Nanobody design against a Nocardioides DUF1697 domain-containing protein

Target sequence: MQVAFFRNLNLGQRRSPSRVQLLAAFADEGAVDVLSHQGNGTVAFRHPVGRSPQDLADAVVTRLGPLCEYDDVVLVRAVDWLRDLGLASYPDGCELTLMDGPGPFPEPLPWEPDRGEVTVLAAGARHAIVLNHRDRRSNGTPVVEWRLGVPATSRGAGTVLRLLERLER

Starting nanobody: QVQLQESGGGLVQAGGSLRLSCAGSGRTFSIALQAWFRQAPGKEREFVSSIIAASGSTVYRDSVKGRFTIARDNAANAVYLQMNSLKPEDTAVYYCAALLVGDNKFYWGQGTQVTVSS

The site spans the target's helical S89, strand residues L121 and L131, and loop residues including Y90, P91, P110, E112 and H133. The nanobody meets it with all three CDRs and framework residues F37, F47 and W108. Numbering is sequential along each chain rather than by an antibody scheme.

All structures and effects of sequence changes here are inferred from computer predictions, not measured. Each candidate makes one change to the running best, initially the starting nanobody.

L99I, in CDR3, underperforms in silico by a wide margin. The original leucine rests against target L121, while the variant has no reliable placement. Isoleucine is just as hydrophobic but branches nearer the backbone, so shape probably matters here.

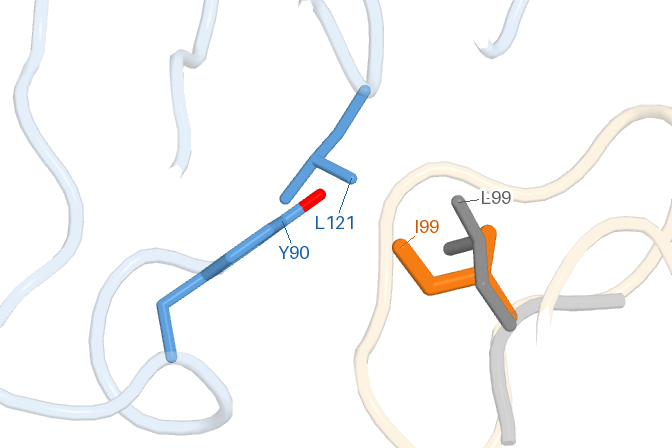
L99I near target Y90 and L121, with the old side chain gray, the new one orange and target residues blue. Here and below, any dashes link polar atoms that lie close in one sampled model; the text follows the consensus of the predictions, so the two can differ.

I52F, in CDR2, is predicted to destabilize the complex severely. Isoleucine lies against target P110 and E112, and with phenylalanine the binding mode becomes uncertain. A rigid ring may not fit the same space.

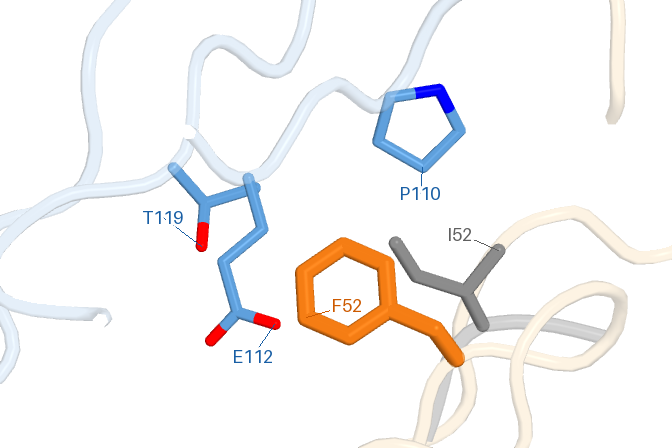
I52F with target P110, E112 and T119.

F106H is expected to reduce affinity. This CDR3 phenylalanine nestles among target S89, Y90, P91 and L121, and its backbone hydrogen-bonds to S89. The variant cannot be placed with confidence, but a smaller, more polar ring plausibly suits this largely nonpolar patch less well.

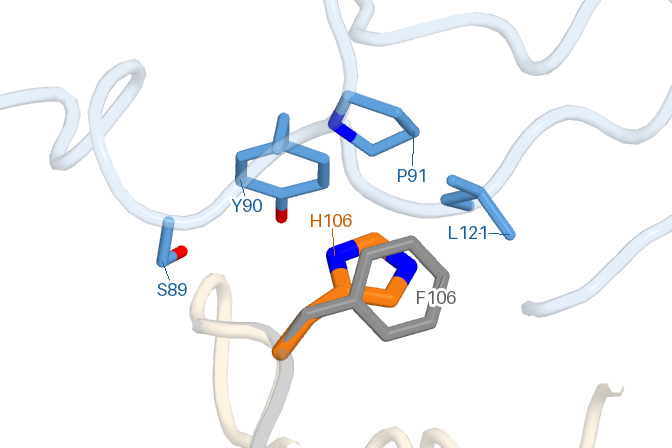
F106H laid onto the earlier design's pose, with target S89, Y90, P91 and L121.

N104A, also in CDR3, leaves predicted affinity about the same and is not kept. Asparagine and alanine both hydrogen-bond to target Y90 through their backbone, which suggests that the side-chain amide adds little in this design.

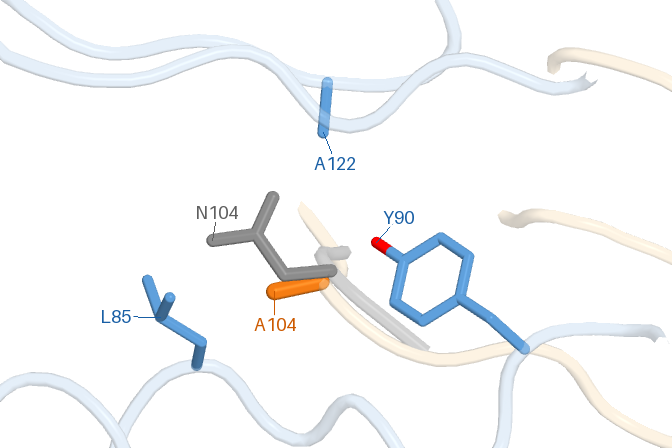
N104A with target L85, Y90 and A122.

With N104V, the nanobody underperforms in silico. No dependable pose shows whether the bond to target Y90 survives. Since alanine is tolerated, valine's branching is a likelier cause than loss of the amide, perhaps through strain on the loop.

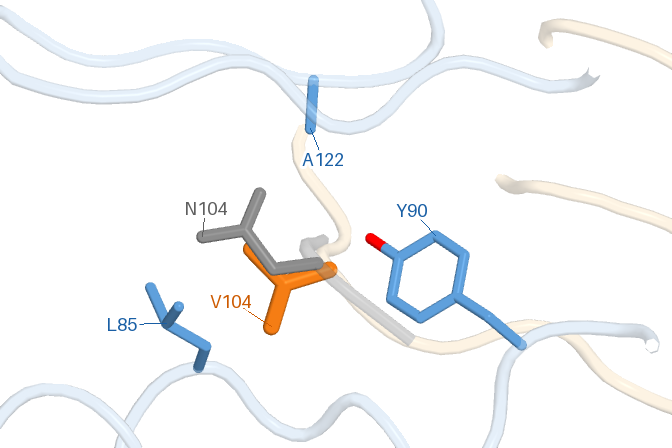
N104V with target L85, Y90 and A122.

A32L, in CDR1, is expected to reduce affinity sharply. Alanine's methyl group sits against target P110, and the leucine variant has no well-defined placement. There may be too little room for a longer side chain.

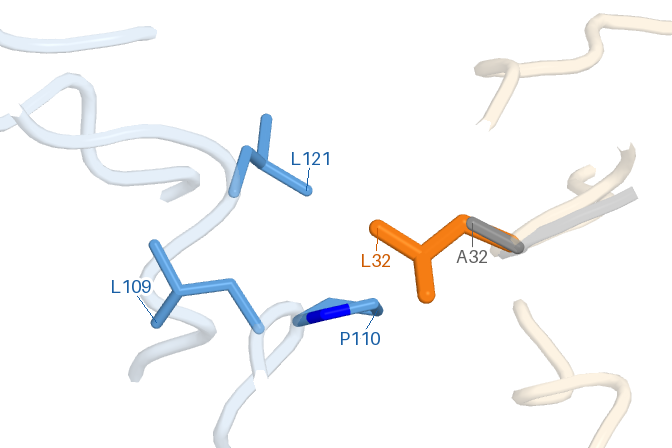
A32L laid onto the earlier design's pose, with target L109, P110 and L121.

I52D is predicted to destabilize the complex greatly. Its pose is unresolved, but aspartate would remove the nonpolar surface facing target P110 and put a negative charge beside target E112. Either could contribute.

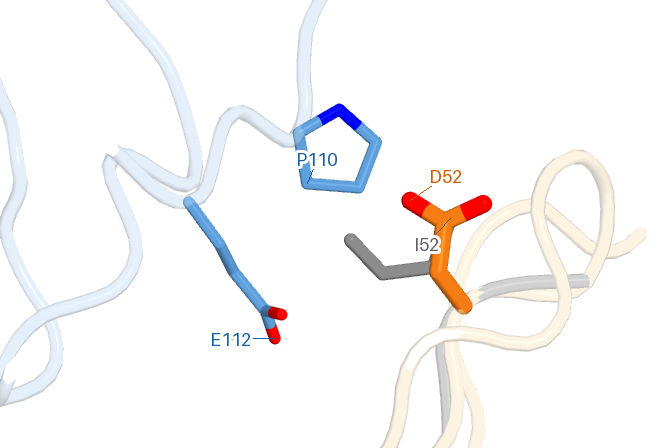
I52D laid onto the earlier design's pose, with target P110 and E112.

V101Q, in CDR3, outperforms the starting nanobody in silico and becomes the running best. Valine has no consistent target contact, and glutamine only grazes target L109. Elsewhere, nanobody D62 gains a salt bridge to target R134, and nanobody N104 settles against target A122. The benefit may therefore come indirectly, from a small shift in how the nanobody sits.

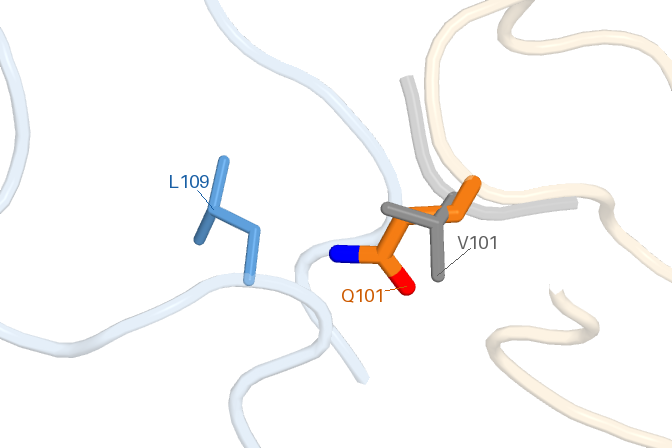
V101Q with target L109.

For S57V, in CDR2, a large reduction in affinity is expected. Serine hydrogen-bonds to target E112, while the variant lacks a trustworthy pose. Valine has no hydroxyl to offer the carboxylate, a likely reason for the loss.

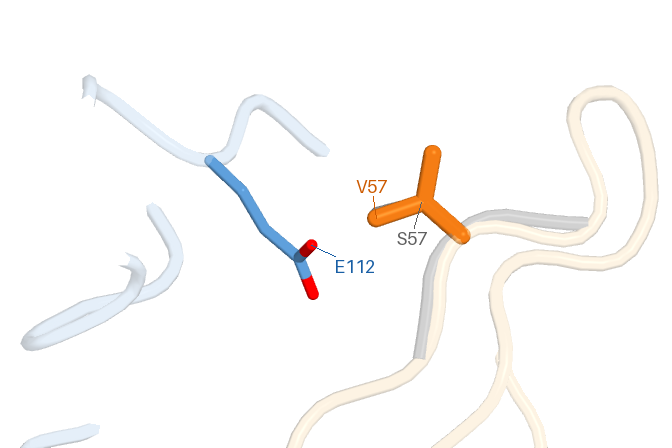
S57V laid onto the earlier design's pose, with target E112.

I52R falls far short of the running best in silico. Arginine could in principle pair with target E112, but no convincing arrangement replaces isoleucine's contacts with that residue and P110. With an aromatic ring and both charges disfavored, the position appears to need compact, nonpolar packing.

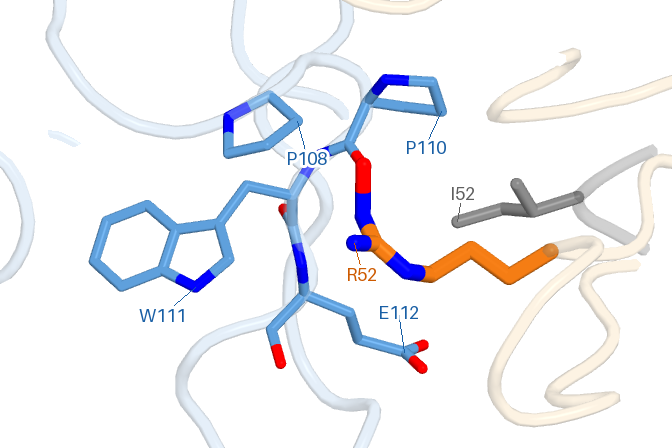
I52R with target P108, P110, W111 and E112.

K105R, in CDR3, makes little difference to predicted stability and is not carried forward. Lysine brushes target S89 and Y90, and arginine adds only a light touch on G86. Nanobody E44 no longer sits close to the like-charged target D92, without evident benefit. Neither basic side chain seems to find a real partner.

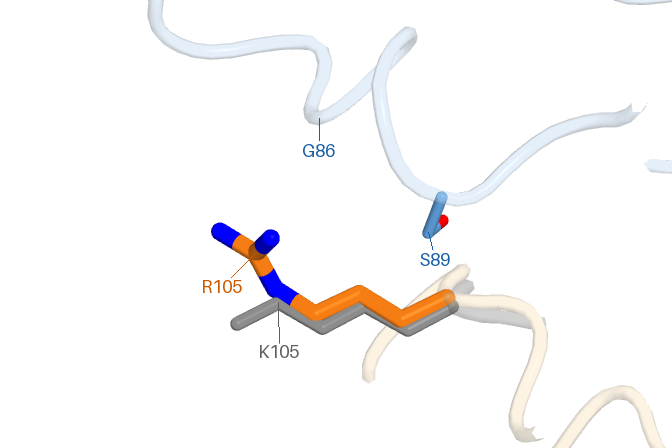
K105R with target G86 and S89.

F106W is predicted to destabilize the complex. Phenylalanine's fit among target S89, Y90, P91 and L121 gives way to an uncertain pose. Tryptophan is also aromatic, but its double ring may be too large for this spot.

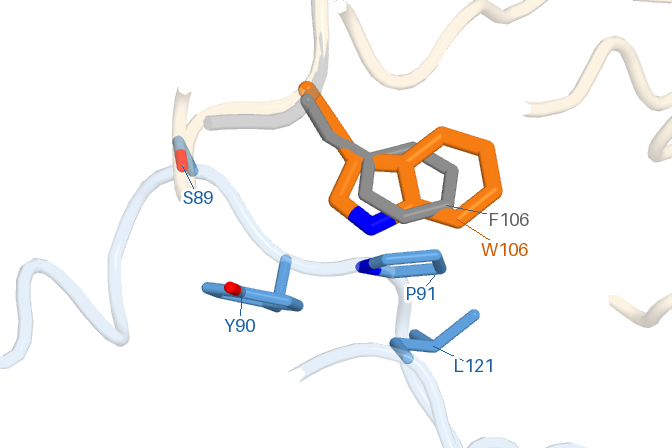
F106W with target S89, Y90, P91 and L121.

Q101Y underperforms badly in silico. Glutamine only skims target L109, and the tyrosine variant cannot be positioned reliably. Losing so faint a contact hardly explains the result, though the bulky ring might disturb CDR3 or crowd the target.

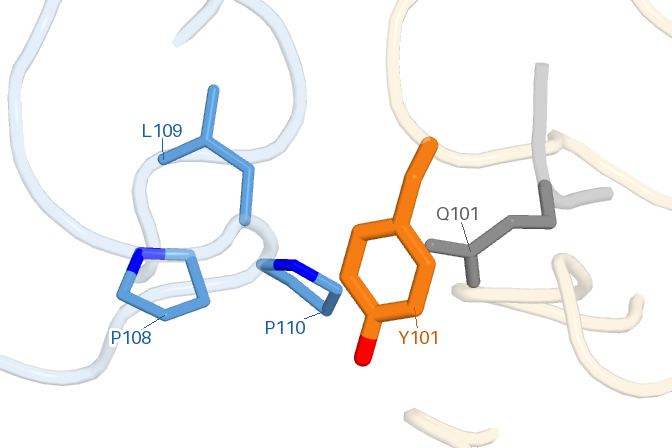
Q101Y with target P108, L109 and P110.

L33F, in CDR1, is expected to enhance affinity and joins V101Q in the running best. Leucine rests on target P110, whereas phenylalanine keeps that contact and also reaches T119, L121 and L131. The ring probably fills available space over these largely hydrophobic strand residues. Meanwhile, nanobody N104 loses its contact with target A122, and nanobody E44 is no longer close to target D92.

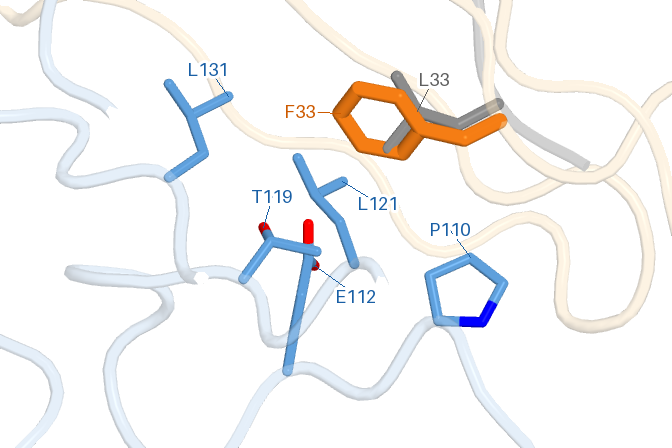
L33F with target P110, E112, T119, L121 and L131.

A large destabilization of the complex is predicted for F106S. No clear pose emerges, and serine is too small to cover target S89, Y90, P91 and L121 as phenylalanine does. Histidine and tryptophan cost less, consistent with a need for a ring, with phenylalanine the best match tried.

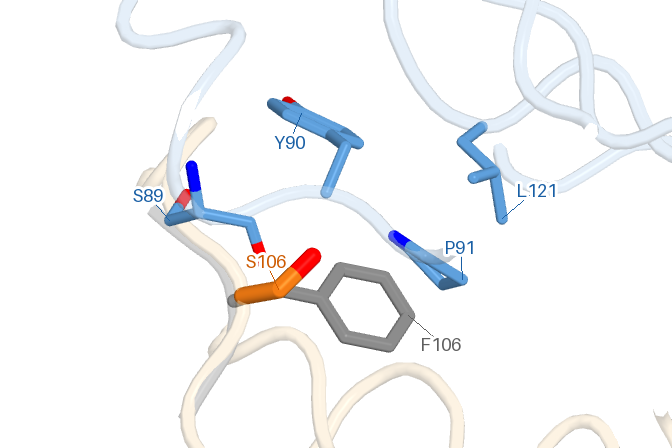
F106S laid onto the earlier design's pose, with target S89, Y90, P91 and L121.

K105G outperforms the running best in silico by a wide margin and is kept. Lysine makes glancing contact with target S89 and Y90, and glycine just as lightly touches these and G86, so the contacts do not explain the gain. Since arginine performs like lysine, shedding a long, charged side chain may help, or glycine's flexibility may let CDR3 settle more comfortably.

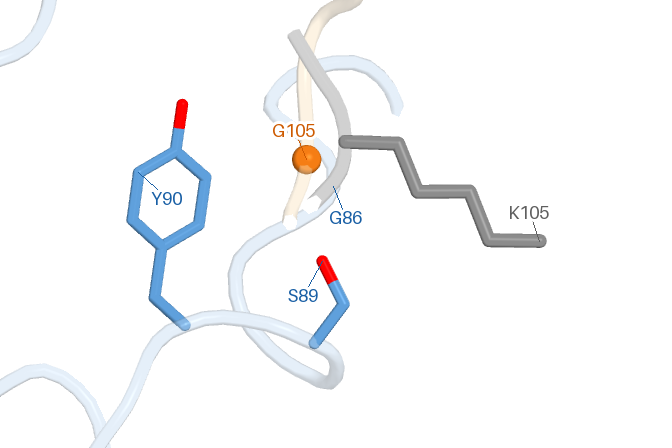
K105G with target G86, S89 and Y90.

The best design overall combines L33F, V101Q and K105G. It has a confidently modelled interface and far outperforms the starting nanobody in silico.

Final sequence: QVQLQESGGGLVQAGGSLRLSCAGSGRTFSIAFQAWFRQAPGKEREFVSSIIAASGSTVYRDSVKGRFTIARDNAANAVYLQMNSLKPEDTAVYYCAALLQGDNGFYWGQGTQVTVSS

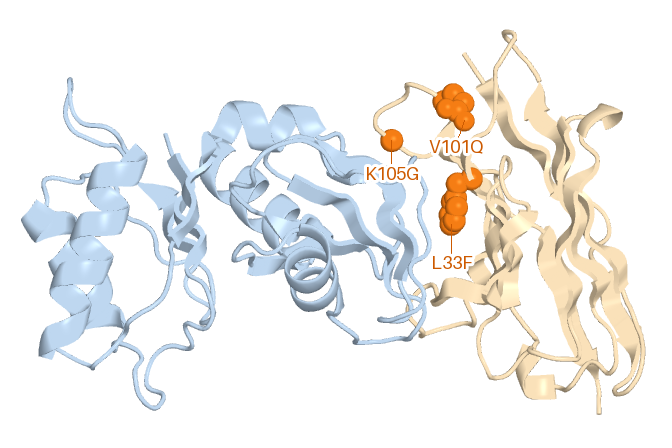
The whole final complex, with the target pale blue, the nanobody pale orange and side chains that differ from the start as orange spheres.

For this target, the predictions favor closely fitted nonpolar side chains at the center of the interface. Nanobody F33 spans target P110, T119, L121 and L131, while F106 covers target S89, Y90, P91 and L121. Around them, the preference is for a small A32 and a compact I52 against target P110, leucine at 99 against target L121, and the S57 hydroxyl for target E112. At the lightly contacting CDR3 positions, glutamine is favored at 101 and glycine at 105.

Other modelled contacts are untested by changes in the final design. Nanobody F37 and W108 lie against target P91, F47 and V59 lie against target H133, and N104 now hydrogen-bonds to the backbone of target D84. Nanobody R61 and D62 form salt bridges with target D135 and R134, respectively, although nanobody E46 also brings a like charge near D135.

The predictions argue against extra bulk at nanobody position 32, a ring or charge at 52, and tyrosine at 101. They also disfavor branching next to the backbone at 57, 99 and 104, and replacing F106 with a smaller, more polar or larger residue.